Student: A methionine sits on a strand in the middle of this site, with both aromatic and charged neighbors. What protein is it part of?

Tutor: An HTH LytTR-type domain-containing protein from Cytophagales, possibly just one domain of it. Every structure and outcome here is a computer prediction of the interface, with no laboratory measurement behind it.

Student: The target sequence is: MPAPPHDQHLFVKVNKKMVRVNFEELLFIEAMSDYSVLVLDKQKLIVYSTLKSLEERLPESFSARVHRSYIVNTRRIDVVEDHMLAFSKHEVPVSKSYQEGFYRRLRGI

The starting design, a 64-residue minibinder, is: PPNVSPENTRIVVLAFKALKEAAHREYRRRHGGISDEADDRITDRYDEMTRGTLERLAELEAAA

Folding the sequences together gives this model.
């Protein structure tokens, strides 16, 4: 899969500031209660936003919902094993209800 | 409390995230996998445990 263009990004509100998030740095997003944690290469951002709201702002070409609590950057997945996705030192589960759609997409069918 | 800061509160949130990940991993190890129902129970428990800390973080950041 091709890498996202260098200048693709979104802005998220963190502590009264608008923070630029480059998609190439984004590994995955985890929902925690009413908040989302954006896990980047070098930092984690805690934002008051739902996965649904963030999903709508992410390009479908490289983002996938894999769990009620996770959206991943499919271009940053290092390993897929036993319905777990590895991103460097992080693991993200693919829940059963998301597995068929996710694996179909990974195969390119 | 005297050492409550946005930075320390963020560390606690991320600690809950790590604990949730560990609980999920231990459940999978013990049971050879995890159903969506069991995953939901673990997720809901840790998200509820984290909710007050997230609300506190929002208050601290708004006051800054």
């Amino acid at each position: 899969m091709p890498a996202p263009p260098h200048d693709q990004h979104l802005f998220v509100k963190v502590n009264k500031k608008m923070v630029r998030v480059n998609f190439e740095e984004l590994l995955f997003i985890e929902a925690m209660s009413d908040y989302s944690v954006l896990v980047l290469d070098k930092q984690k951002l805690i934002v008051y936003s739902t996965l649904k709201s963030l999903e709508e702002r992410l390009p479908e070409s490289f983002s996938a919902r894999v769990h009620r609590s996770y959206i991943v950057n499919t271009r940053r997945i290092d390993v897929v094993e036993d319905h777990m996705l590895a991103f460097s030192k992080h693991e993200v589960p693919v829940s059963k209800s998301y597995q068929e759609g996710f694996y179909r997409r990974l195969r390119g069918i | 409390p005297p050492n409550v800061s946005p930075e320390n509160t963020r560390i606690v949130v991320l600690a809950f995230k790590a604990l949730k990940e560990a609980a999920h991993r231990e459940y999978r190890r013990r049971h050879g996998g995890i159903s969506d129902e069991a995953d939901d129970r673990i997720t809901d428990r840790y998200d509820e445990m984290t909710r007050g800390t997230l609300e506190r973080l929002a208050e601290l950041e708004a006051a800054a």

How does it sit?

Tutor: Its first helix crosses the target's strands at Glu30, Met32 and Ile46. Its second runs past the target's Arg68 and Ser33 toward Tyr35. This design is our initial running best.

Student: The first candidate mutates the binder with Arg28→Met and Asp40→Thr. What happens?

Tutor: It is a far poorer predicted binder. Arg28 lies against target Met84 and pairs with Glu91, while Asp40 pairs with target Arg68. With both charges gone, no reliable placement emerges, and we cannot apportion the blame.

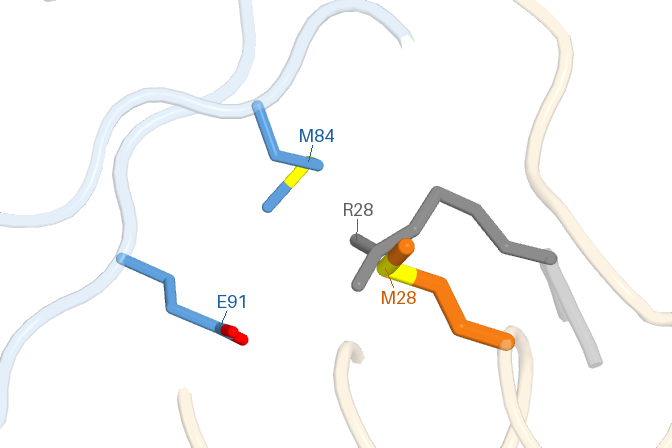
Arg28→Met near Met84 and Glu91, with the old side chain gray, the new one orange and target residues blue. Only one of the repeated predictions is pictured each time, with dashes for its possible hydrogen bonds; only those that persist from model to model count as bonds in the text.

Student: What about Lys20→Arg, in the first helix?

Tutor: Predicted binding is essentially unchanged. Arginine keeps the salt bridge to target Glu30 and adds a hydrogen bond to the Ala31 backbone, while binder Val13 loses touch with Met32. Either positive residue seems to serve, and Lys20 stays.

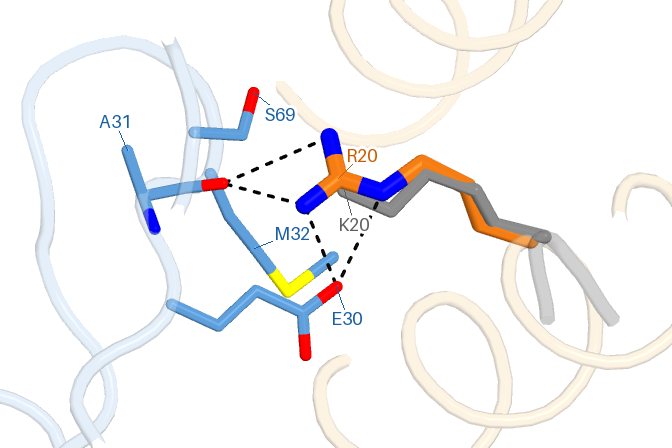
Lys20→Arg with target Glu30, Ala31, Met32 and Ser69.

Student: And Ala64→Gly, at the binder's tip?

Tutor: The modelled interface holds level. Alanine only grazes target Asn15 and Lys16. Glycine makes a backbone hydrogen bond to Lys16, but that brings no evident gain, so it is not kept.

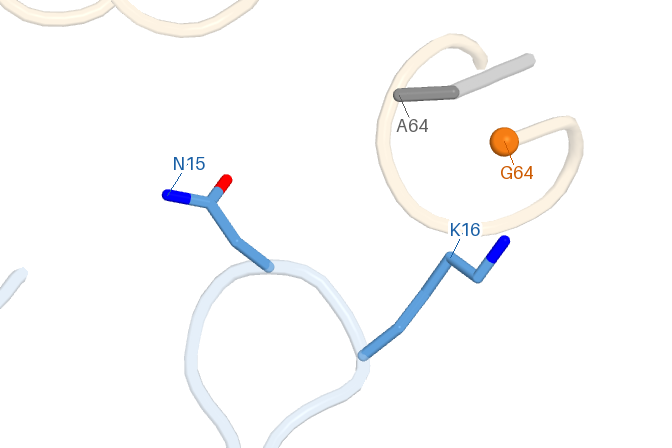
Ala64→Gly beside target Asn15 and Lys16.

Student: Binder Glu21 sits near target Glu30. How does Glu21→Arg fare?

Tutor: It is predicted to bind far worse. A like-charge pairing becomes a salt bridge with Glu30, which looks favorable, so the contacts don't explain the drop.

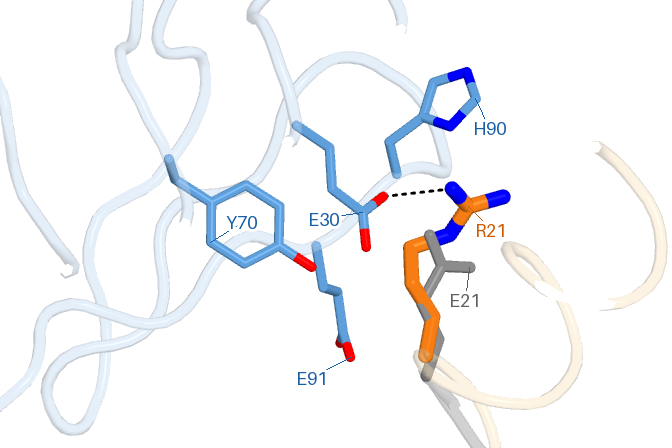
Glu21→Arg among target Glu30, Tyr70, His90 and Glu91.

Student: What do Asp40→Tyr and Asp44→Arg do together?

Tutor: The modelled interface deteriorates sharply, leaving no trustworthy arrangement. Both aspartates on the second helix form salt bridges with target Arg68. Putting a bulky ring and a positive charge there plausibly crowds and repels it.

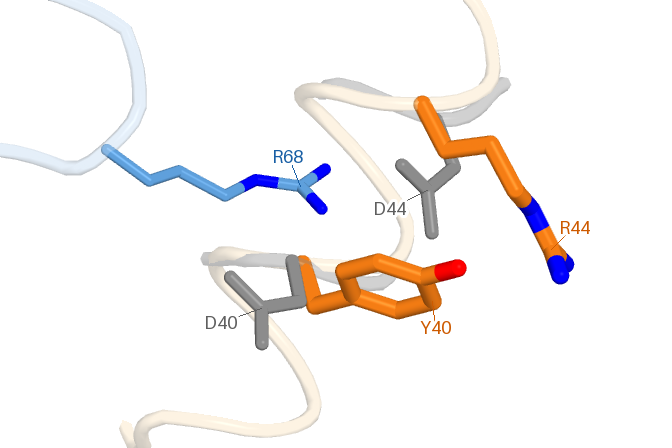
Asp40→Tyr and Asp44→Arg, laid onto the earlier design's pose, beside target Arg68.

Student: Farther along that helix, what of Leu54→Lys?

Tutor: That is expected to hurt badly. Leucine nestles against target Met32 and Tyr35, and its backbone hydrogen-bonds to Tyr35. With lysine the binder finds no convincing fit, probably because this greasy patch accommodates a charge poorly.

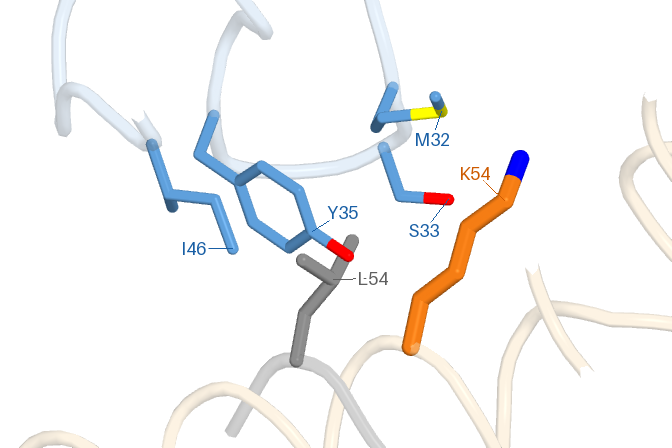
Leu54→Lys with target Met32, Ser33, Tyr35 and Ile46.

Student: And Arg51→Gln?

Tutor: It is a poorer predicted binder. Arginine only brushes target Ser33, whereas glutamine hydrogen-bonds to it. The new bond may not make up for losing a positive charge near target Asp34.

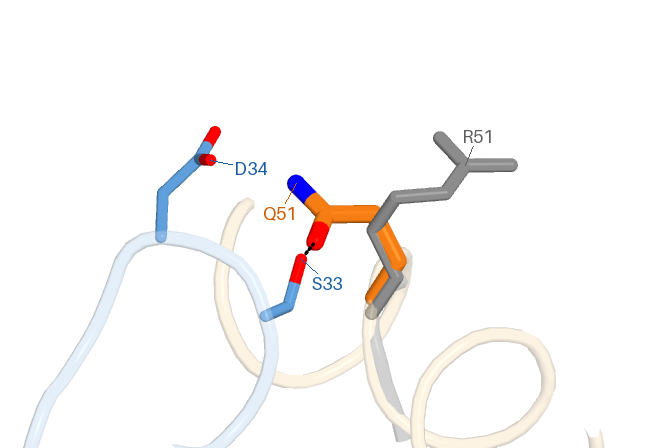
Arg51→Gln near target Ser33 and Asp34.

Student: Back on the first helix, how does Lys17→Val do?

Tutor: The modelled interface improves, making this the running best. Lysine lies across target Glu30, Met32 and Val37, with a salt bridge to Glu30. Valine keeps just Met32, which binder Lys20 now reaches too, though Val13 loses it. A short, branched side chain may suit this spot, with Lys20 still there to balance Glu30.

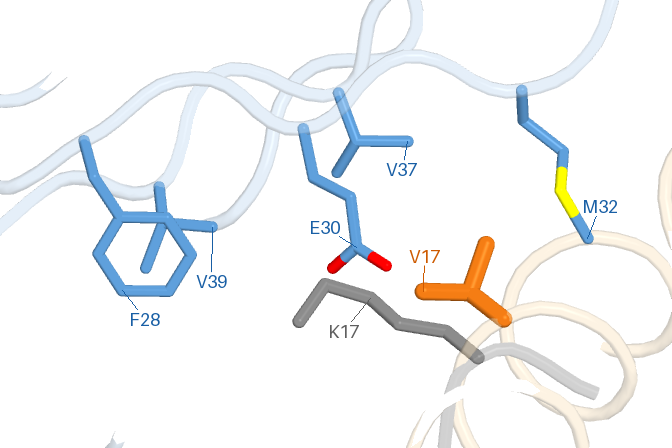
Lys17→Val with target Phe28, Glu30, Met32, Val37 and Val39.

Student: What if Arg45→Leu is added?

Tutor: That is expected to help, and it joins Val17 in the running best. Neither residue makes lasting contact with the target. Any benefit may come through the binder's own second helix, but the contacts are silent on it.

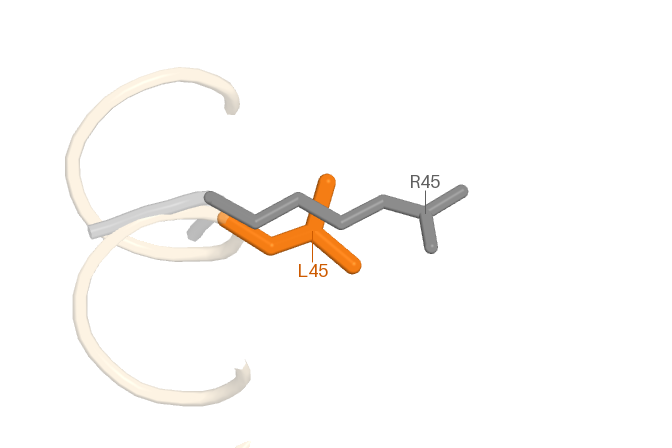
Arg45→Leu, with no target residue close enough to be drawn.

Student: What does Glu21→Arg do on this background?

Tutor: It makes a much poorer predicted binder. Arginine bridges to target Glu30 and leans on Phe28, but also approaches the positive Lys44. That repulsion might contribute, though it isn't seen in the earlier drop.

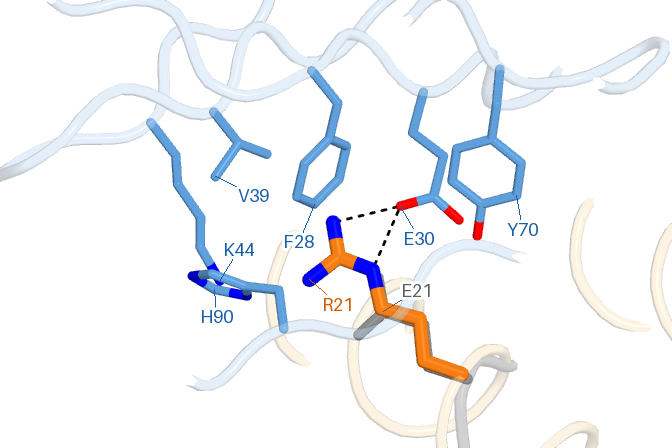
Glu21→Arg with target Phe28, Glu30, Val39, Lys44, Tyr70 and His90.

Student: How about Glu21→Ile with Ala62→Met?

Tutor: The pair is predicted to bind much worse. Isoleucine trades the like-charge pairing for contact with target Tyr70 and Glu91, and residue 62 goes from skimming target Lys16 to a backbone hydrogen bond with it. Meanwhile binder Arg28 loses its Glu91 salt bridge, and Asp36 stops resting on Ser95 and Lys96. Those losses may matter, but neither mutation can be singled out.

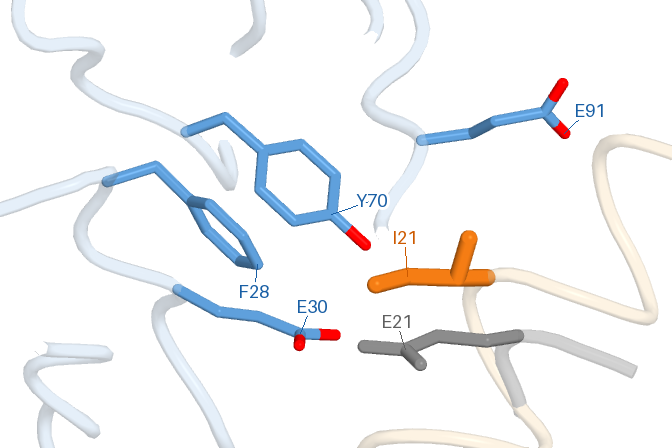
Glu21→Ile among target Phe28, Glu30, Tyr70 and Glu91.

Student: And Glu7→Pro combined with Glu21→Arg?

Tutor: This candidate is a better predicted binder, and both mutations enter the running best. Arg21 replaces the like-charge pairing with a Glu30 salt bridge, meets target Phe28 and hydrogen-bonds to His90. Position 7 has no persistent contact before or after, yet binder Pro1, Pro6 and Thr9 now reach target Tyr48, Asn15 and Tyr35, respectively, while a few contacts elsewhere lapse. Proline may settle the start of the first helix.

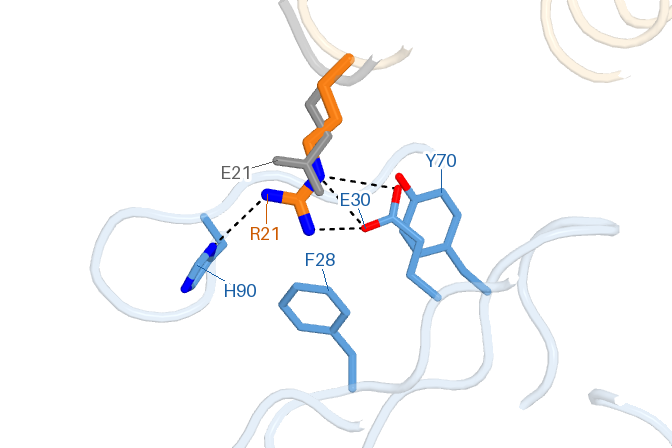
Glu21→Arg with target Phe28, Glu30, Tyr70 and His90.

Student: What comes of Val13→Tyr with Asp36→Val?

Tutor: The modelled interface deteriorates severely, with no dependable docking. Val13 fits among target Met32, Tyr35 and Ile46, where tyrosine may be too large. Asp36 hydrogen-bonds to target Ser97 and the Lys96 backbone, which valine's side chain cannot do. Either change could be responsible.

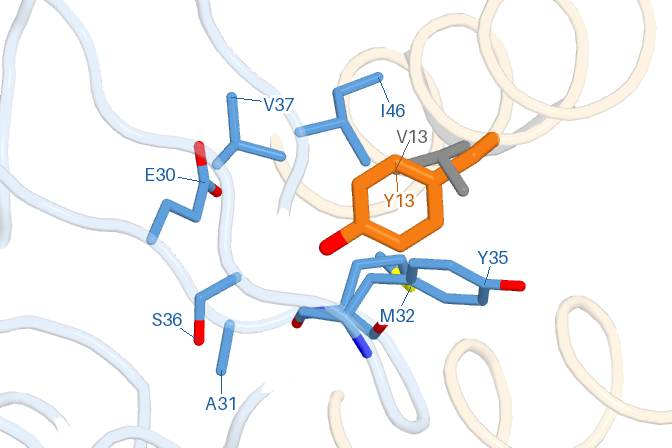
Val13→Tyr, laid onto the earlier design's pose, with target Glu30, Ala31, Met32, Tyr35, Ser36, Val37 and Ile46.

Student: Suppose we apply Arg21→Glu, keeping Pro7?

Tutor: It is predicted to bind about equally well, so Arg21 stays. The contacts with target Phe28 and His90 go, and the Glu30 salt bridge reverts to like charges. Since this costs so little, the earlier gain probably comes from Pro7.

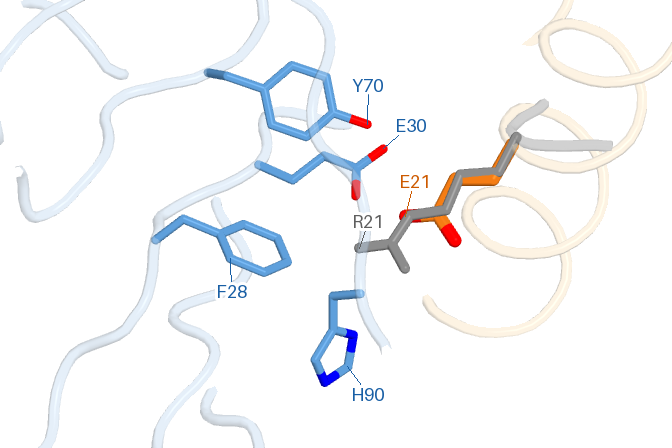
Arg21→Glu near target Phe28, Glu30, Tyr70 and His90.

Student: What about Val17→Thr and His24→Leu?

Tutor: Together they are expected neither to help nor to hurt much, and are not kept. Threonine, shaped like valine, retains the contacts with target Glu30 and Met32. Leucine gives up histidine's contact with target Pro93, which appears dispensable here.

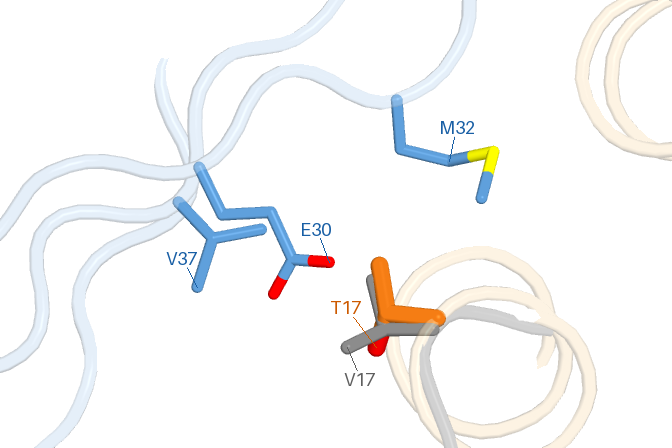
Val17→Thr beside target Glu30, Met32 and Val37.

Student: And Arg25→Gln with Asp40→Asn?

Tutor: The modelled interface stays comparable, and the running best stands. Residue 25 drops its salt bridge and hardly reaches target Glu91, while residue 40 swaps its Arg68 salt bridge for a hydrogen bond. Binder Arg28 and Asp44 remain, and may cover those partners.

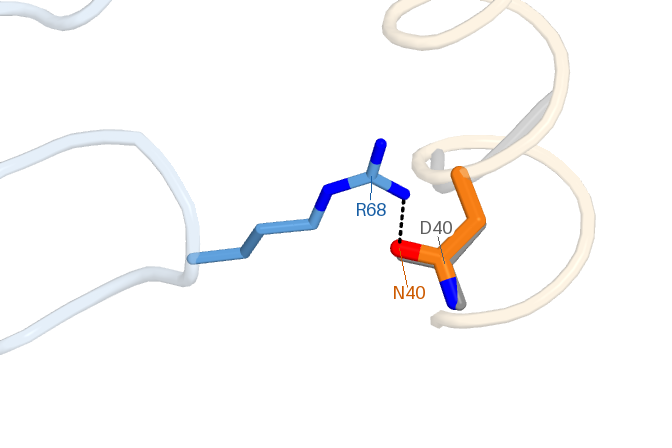
Asp40→Asn beside target Arg68.

Student: Which design comes out best overall?

Tutor: The one carrying Glu7→Pro, Lys17→Val, Glu21→Arg and Arg45→Leu. It is a far better predicted binder than the start, with a confidently modelled interface.

Its sequence is: PPNVSPPNTRIVVLAFVALKRAAHREYRRRHGGISDEADDRITDLYDEMTRGTLERLAELEAAA

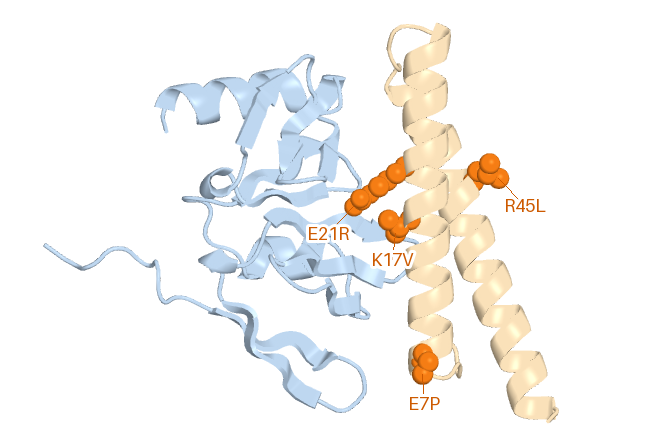
The final complex, with the target pale blue, the binder pale orange and side chains that differ from the start as orange spheres.

Student: So what does this target want from a binder?

Tutor: The predictions favor compact nonpolar side chains over its Met32, Tyr35 and Ile46 patch, supplied by binder Val13, Leu14 and Leu54, with a short branched residue at 17.

Around that patch they favor matching charges: lysine or arginine at binder position 20 for target Glu30, Arg28 for Glu91, Arg51 for Asp34, and Asp44 plus aspartate or asparagine at 40 for Arg68. Binder Asp36 supplies hydrogen bonds at target Lys96 and Ser97, although its role, like those of Val13, Arg28 and Asp44, is tested only in paired mutations. Away from the contacts, Pro7 and Leu45 are favored.

They disfavor lysine at 54, glutamine at 51, bulk and positive charge together facing Arg68, and arginine at 21 without Pro7. An extra salt bridge or hydrogen bond does not by itself make a better predicted binder.